# Tuning a minibinder against a cyclic nucleotide-binding domain

The starting design is a helical minibinder of 78 residues, and its target is a cyclic nucleotide-binding domain-containing protein from Syntrophobacteraceae. All structures here are modeled, so every effect on binding is a prediction rather than a measurement.

Target: MYILQTDLFRDLDNQIIRRFMDESEKVTFEADTILFREGDPAEYFYVFLKGQVKLSLEEGSFVAYLVSKPGEVFGWSSLLERSAYSATATSLSETRAVRIPGAKMREILESQPESAMRFYRRLAKTLGARLLKAYEAVTSVSRAHSAESHGTGQILSMDLPH

Starting binder: MSKKSFYFLLFLFTQEYLGDDDEDLEAALDWIEEEWDDDDDEELDEEEMNEILDEFFRNNPFLRRRGLNKSTFLDFVR

Backbone model:
Amino acid sequence: MYILQTDLFRDLDNQIIRRFMDESEKVTFEADTILFREGDPAEYFYVFLKGQVKLSLEEGSFVAYLVSKPGEVFGWSSLLERSAYSATATSLSETRAVRIPGAKMREILESQPESAMRFYRRLAKTLGARLLKAYEAVTSVSRAHSAESHGTGQILSMDLPH
Amino acid sequence: MSKKSFYFLLFLFTQEYLGDDDEDLEAALDWIEEEWDDDDDEELDEEEMNEILDEFFRNNPFLRRRGLNKSTFLDFVR
Repeated sequence: MYILQTDLFRDLDNQIIRRFMDESEKVTFEADTILFREGDPAEYFYVFLKGQVKLSLEEGSFVAYLVSKPGEVFGWSSLLERSAYSATATSLSETRAVRIPGAKMREILESQPESAMRFYRRLAKTLGARLLKAYEAVTSVSRAHSAESHGTGQILSMDLPH
Repeated sequence: MSKKSFYFLLFLFTQEYLGDDDEDLEAALDWIEEEWDDDDDEELDEEEMNEILDEFFRNNPFLRRRGLNKSTFLDFVR
């Protein structure tokens, strides 16, 4: 799936990629840095280069996804008008990424609808794969809680993934 | 071509031609990330791009074994 996740840009005209990059900034975050918080105005789209980023909910109580493969994207809410980030992004190690203003990406994509359709189709595939991984995490917690309850009676402390 | 665009396209090019869990991929991407500085509004002319590409393939010789070279990259970005 690594190649499929990096395919987000593969089928775009290189002129569109150049326009994205003209608006972009390469950024470095030290370990344990919050890149953005759940609920913050979603201003930037991020492309991961190196390091490790945790996407989490509930102040880190639930890890939804771990971004660790070069070319993975996060902060996709910035492509939606007037939206907020749906998760908190935290660096777990020194992290390097490219960030692109979501508003500029929208403008560029709107100017070329066929390319926009391919881009959003691939983004939907990426998000769908992450959703499946989040389901797996939830299912694993639920099975562990169920096993503990049935095996030893009640264990109320098993209800939170802190 | 802007320096940011050049390095990002080289990054994408390298990923497209290498497989998952590839040590060669990691080494090549590390080289790109280390050569790509934070101040990237500069434009690169053809000679500058060729110099960087020569260094890239010299420092990552395994790419040539995969059939990748300067010409392949230039075709990719066309």

The binder's first helix lays F8, L9, F11 and L12 across a hydrophobic surface that includes the target's F9, I17, M21, L49 and P70. Its second helix points D30 and E33 at the target's positively charged K26, K50 and R96, and W36 follows in a loop. The binder's far end reaches target N14. Each variant is compared with its parent, the best design so far, and mutations always refer to the binder.

1. M49E, F56L and L63F change residues in the third and fourth helices that make no lasting contact with the target. When they are introduced, predicted binding is essentially unchanged. The replacements also stay out of the interface, which probably explains why. The parent stays.

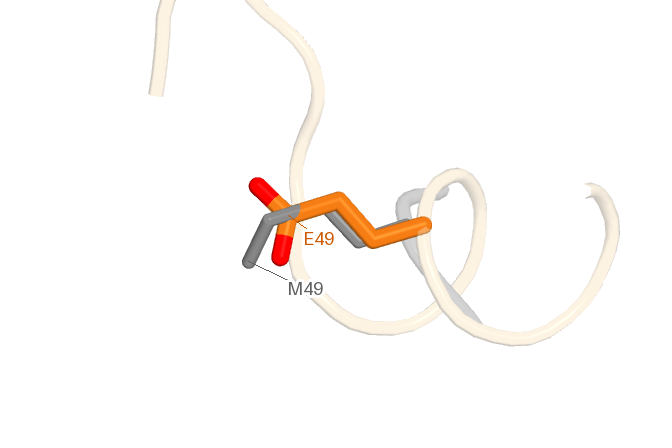
Close-up of M49E, with no target residue near enough to draw; in these views the old side chain is gray, the new one orange and the target blue. The close-ups each come from a single predicted structure, whose polar contacts are dashed; a bond that most other predictions lack is treated as absent in the text.

2. F11Y adds a hydroxyl to a ring resting on target L49, P70 and G71, while L29V shortens a side chain on target P70. In this variant, the modeled interaction is far weaker. The valine still touches P70, and the tyrosine adds contact with target V47 and hydrogen bonds to the backbone of target F48 and G71. Burying a polar group may cost more than those bonds repay, though the mutations are not separated here. Both are dropped.

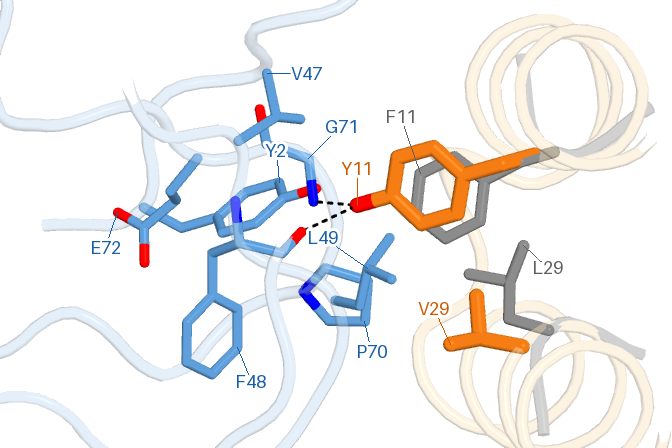
F11Y and L29V, shown with target residues including V47, F48, L49, P70 and G71.

3. D20E, E33A and F76Y come together. Binder D20 hydrogen bonds to the backbone of target M1 and Y2, E33 forms salt bridges with target K26 and R96, and F76 bonds through its backbone to target N14. Once they are in, expected affinity is about the same. Position 20 loses its bonds and position 33 its salt bridges, while 76 keeps its backbone bond. Binder E34 now pairs with target R96, perhaps compensating. None is kept.

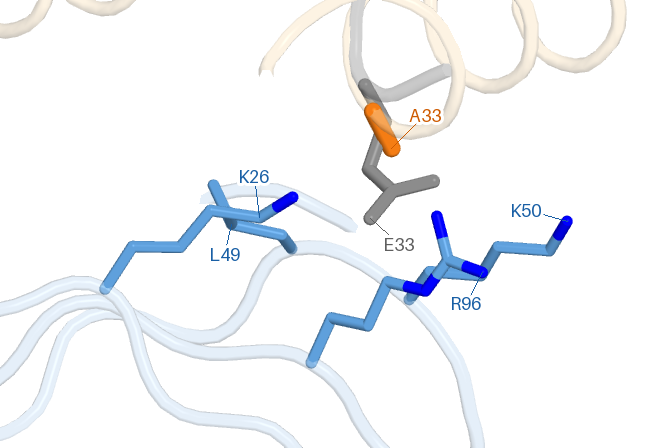
E33A beside target K26, L49, K50 and R96.

4. L18M changes a residue with no steady contact, L29R puts a charge where leucine meets target P70, and W36A removes a ring lying against target M21, K26, L49 and V98. Incorporating them sharply reduces predicted affinity. The binder adopts a different pose, with R29 paired to target D22 and A36 bonding through its backbone to target N14. Losing hydrophobic contact at 29 or 36 could have unseated it. The parent stands.

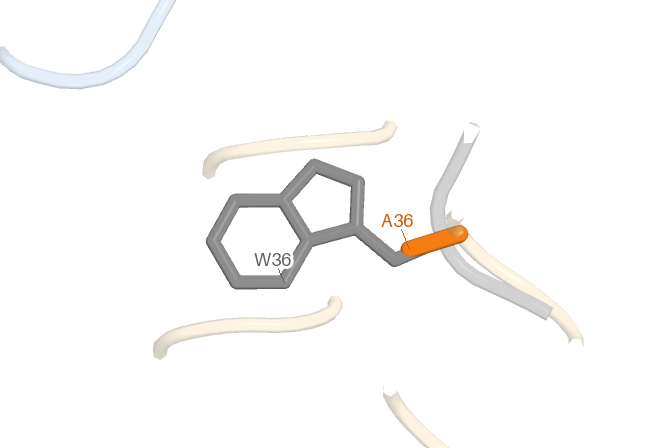
W36A, with the parent laid onto the variant's pose and no target residue near enough to draw.

5. Q15R replaces a glutamine that touches target T6 and bonds to the backbone of target P70. E33D shortens the acid paired with target K26 and R96. With both introduced, predicted binding improves. The arginine keeps the glutamine's contacts and also leans on P70, while the aspartate adds a salt bridge to target K50. The shorter acid may fit this basic cluster better, but either mutation could be responsible. This becomes the parent.

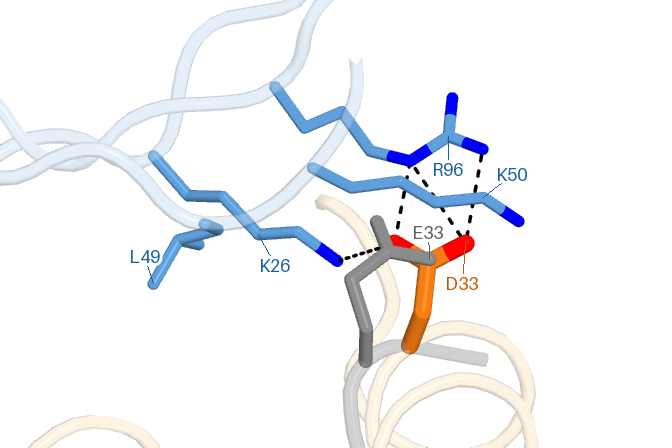
E33D with target K26, L49, K50 and R96.

6. K4T shortens a lysine that bonds to the backbone of target M21, D22 and S24. F11I removes the ring on target L49, P70 and G71, and D33W replaces the acid in the basic cluster. In this variant, computed binding is far weaker. T4 only rests on target M21, I11 reaches only target L49, and W33 has no charge for salt bridges. Any of these losses could contribute, and all three mutations are discarded.

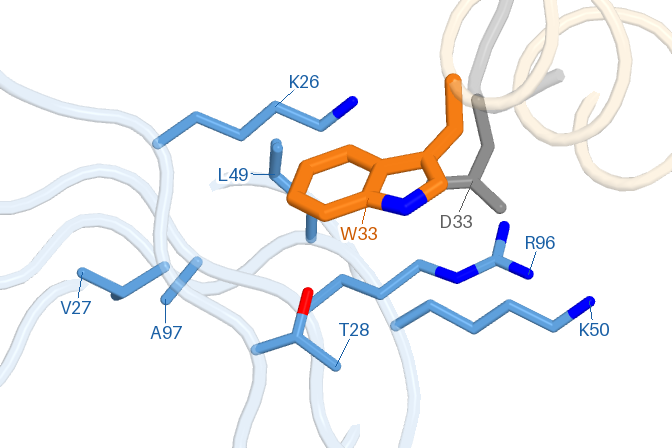
D33W among target residues including K26, L49, K50 and R96.

7. K4Y, R15Y, D33E and V77S alter residues that engage, respectively, the target's backbone around D22, its T6 and P70, its basic cluster and its N14. Once they are in, expected affinity is much lower. The pose changes, and none of the new residues holds a steady contact. Glutamate sat at 33 in the starting pose, so the other mutations are likelier causes. The parent is retained.

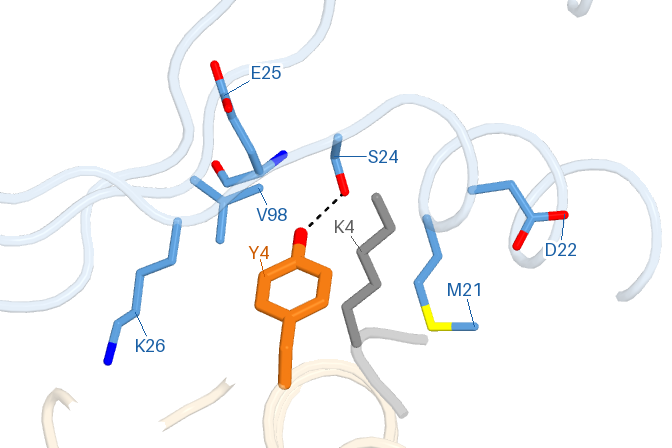
K4Y with target residues including M21, D22, S24 and K26.

8. S5T adds a methyl group to a serine on target R18, and D30E lengthens the acid paired with target K50. Incorporating them leaves predicted affinity about level. T5 also reaches target M21 and E30 keeps the salt bridge, but binder D33 lets go of target K26 and binder W36 leaves M21. Gains and losses may cancel, and neither mutation is kept.

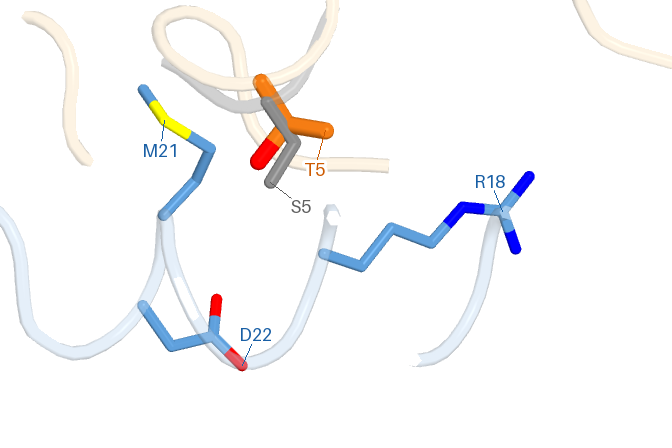
S5T beside target R18, M21 and D22.

9. Y7F and G19H change residues without steady contacts, while L29V again trims the leucine on target P70. When these are introduced, modeled binding improves. F7 stays clear of the target, H19 grazes target L4, and V29 remains on P70. Binder L25 now touches P70 too, and binder D33 settles against target K50, so the second helix may sit more snugly. Credit cannot be assigned, but valine's presence here points to F11Y as the problem in variant 2. This is the new parent.

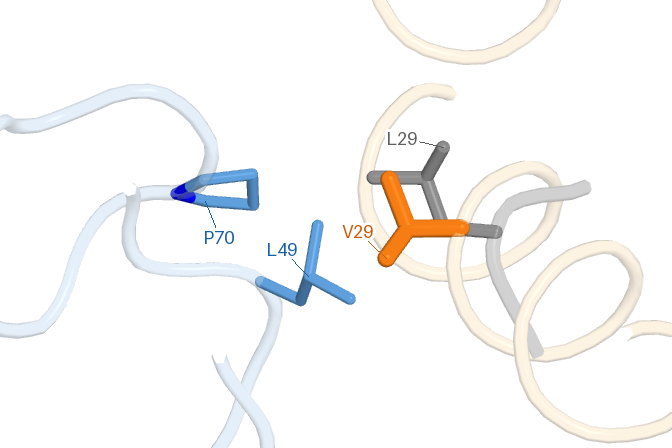
L29V with target L49 and P70.

10. D30E lengthens the partner of target K50, and D33N neutralizes the acid facing target K26, K50 and R96. In this variant, the predicted interaction is weaker. E30 keeps its salt bridge, while N33 retains only contact with K50 and a backbone bond to R96. Since D30E was tolerated in variant 8, the lost charge is the likelier cause, although variant 3 managed without it when binder E34 stepped in. Neither carries forward.

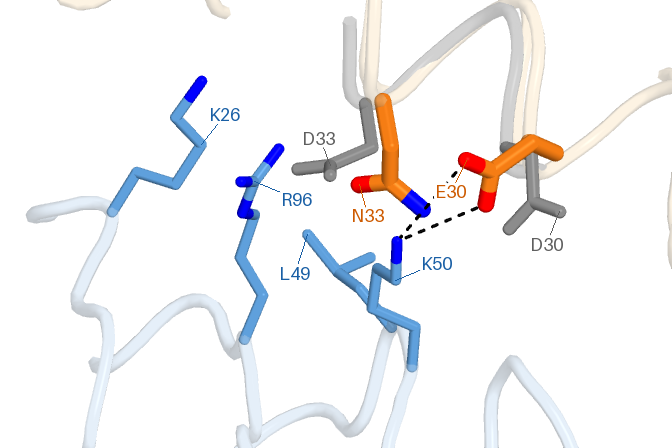
D33N and D30E with target K26, L49, K50 and R96.

11. F11L replaces the ring on target L49, P70 and G71, and D30N removes the charge paired with target K50. Once both are in, expected affinity is lower. L11 reaches only L49, as isoleucine did, and N30 merely brushes K50. Both the reduced coverage and the missing salt bridge plausibly matter. The parent stays.

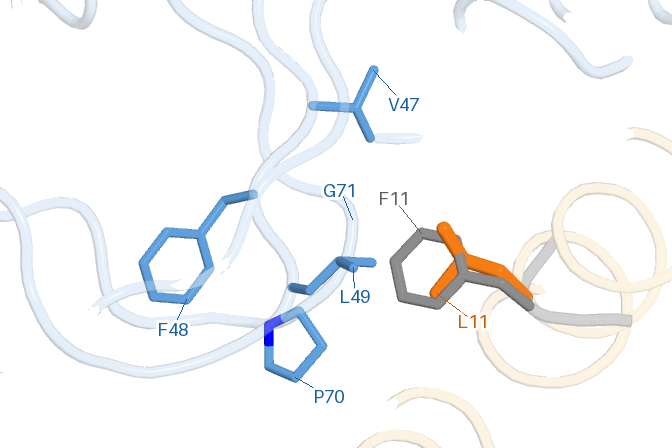
F11L with target V47, F48, L49, P70 and G71.

12. H19D changes the histidine grazing target L4, and W36E replaces the ring on target M21, K26 and V98. Incorporating them greatly reduces predicted affinity. Each acid finds a salt bridge, D19 with target K69 and E36 with target K26, but binder R15 ends up near the like charge of K69. Exposed ion pairs probably cannot replace the tryptophan's broad hydrophobic contact. Both are dropped.

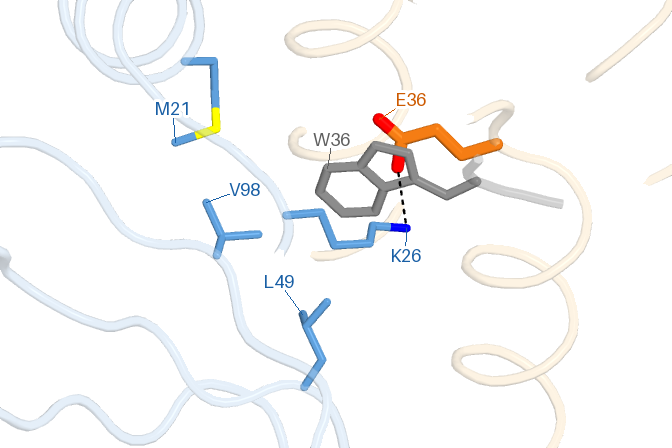
W36E with target M21, K26, L49 and V98.

13. L9F enlarges a residue on target I17, D22L changes one with no steady contact, and V77I alters one whose backbone bonds to target N14. When they are introduced, predicted binding hardly moves. Binder F9 spreads across target N14, I17 and R18, L22 skims target K69 and P70, and I77 keeps the backbone bond. The contacts don't explain why the added coverage brings no gain. The parent is unchanged.

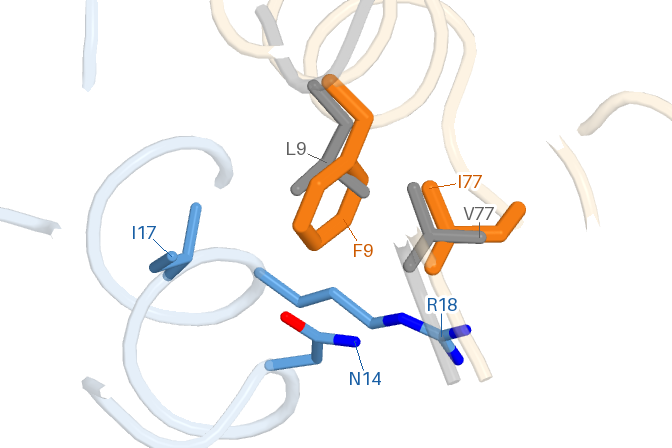
L9F and V77I beside target N14, I17 and R18.

14. S5F, F11V, R15Y and W36E replace residues that meet, respectively, the target's R18, its L49 and P70, its P70 backbone, and its M21, K26 and V98. In this variant, computed binding is far weaker. No reliable pose emerges, so new contacts cannot be read. Removing the rings at both 11 and 36 is a plausible cause, and nothing is kept.

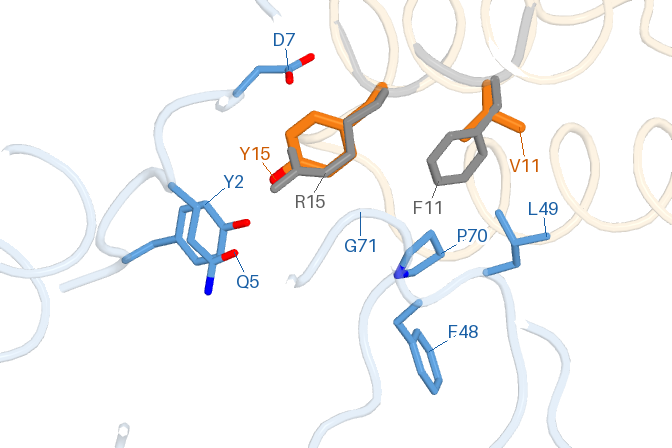
R15Y and F11V, with the variant laid onto the parent's pose, near target residues including Q5, D7, L49 and P70.

15. S5T and L9F revisit the residues on target R18 and I17, and D22L one with no steady contact. E16R reverses a charge that pairs with target R10 but lies near target D7. Once all four are in, expected affinity is higher. R16 forms a salt bridge with D7 and rests against R10 despite their like charges. T5 and binder F9 broaden their contacts as before, and binder R15 bonds to the backbone of target Q5. The other three mutations appeared in neutral variants, which suggests E16R matters, though it may need their help. This becomes the parent.

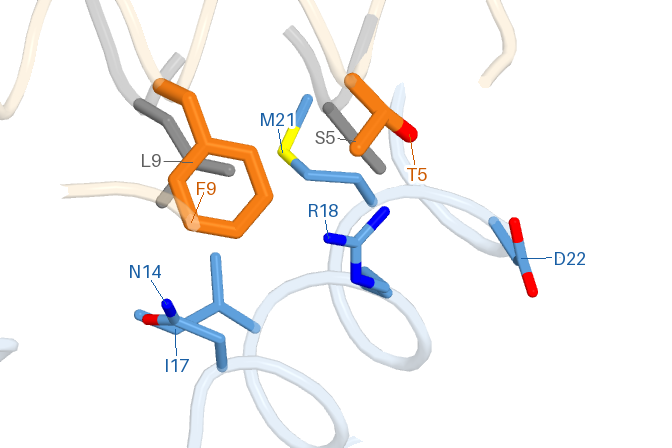
L9F and S5T with target N14, I17, R18, M21 and D22.

16. K4E reverses the charge bonded to the target's backbone around D22, and F8W enlarges the ring on target F9, I17, M21 and V98. L18M changes a residue without steady contact, and R78H one whose backbone bonds to target N14. Incorporating them sharply reduces predicted affinity. E4 and H78 lose their bonds, while W8 leaves target F9 and I17 for target V47 and S24. An acid probably suits backbone carbonyls poorly, and tryptophan may be too bulky here. All are discarded.

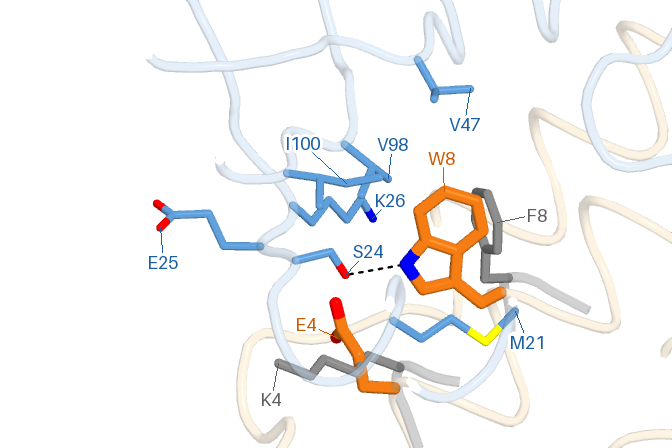
F8W and K4E among target residues including M21, S24, E25, V47 and V98.

17. E26P changes a second-helix residue on target P70, D33S removes the acid in the basic cluster, and R78P alters the end bonded to target N14. When they are introduced, modeled binding is greatly weakened. Position 26 loses contact, S33 makes no salt bridges, and binder residues 76 and 78 lose their bonds to N14. Binder E34 again pairs with target R96, without rescuing the design. Proline lacks a backbone NH and can distort a helix, so it may compound the lost charge. The parent stands.

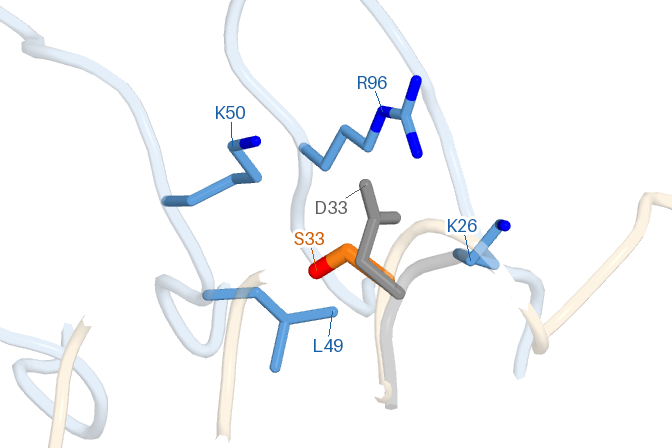
D33S with target K26, L49, K50 and R96.

The best design overall is variant 15, which carries S5T, Y7F, L9F, Q15R, E16R, G19H, D22L, L29V and E33D. It is predicted to bind far better than the start, with a confidently modeled interface.

Final binder: MSKKTFFFFLFLFTRRYLHDDLEDLEAAVDWIDEEWDDDDDEELDEEEMNEILDEFFRNNPFLRRRGLNKSTFLDFVR

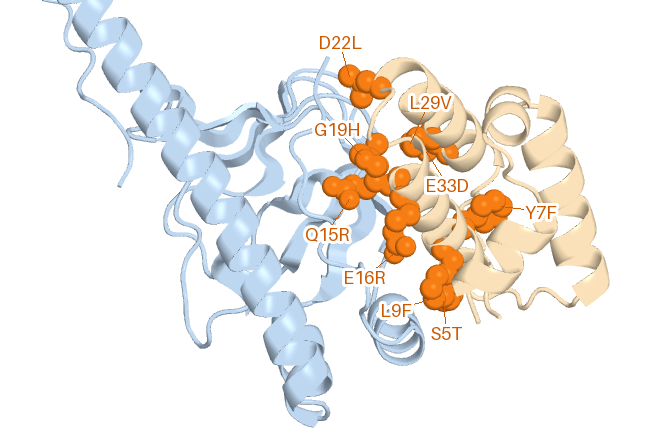
The final complex, with the target pale blue, the binder pale orange and side chains that differ from the start as orange spheres.

What does this target want? Mutations were always tested in groups, so single-position preferences are inferences. The predictions favor a hydrophobic center: binder F8 and L12 over target F9 and I17, phenylalanine at 11 across target L49, P70 and G71, and tryptophan at 36 on target M21, K26 and V98. A compact nonpolar residue at 29 suits target P70, while threonine at 5 and phenylalanine at 9 fit along the target helix bearing R18.

Around that center, the predictions favor lysine at 4 for the target's backbone near D22, arginines at 15 and 16 toward target D7, and acids at 30 and 33, preferably aspartate at 33, facing target K26, K50 and R96. Positions 76 to 78 meet target N14 through their backbone. The models argue against shrinking the rings at 11 and 36 or adding polar groups there, enlarging F8, replacing K4, neutralizing the second helix's acids and placing proline at 26 or 78.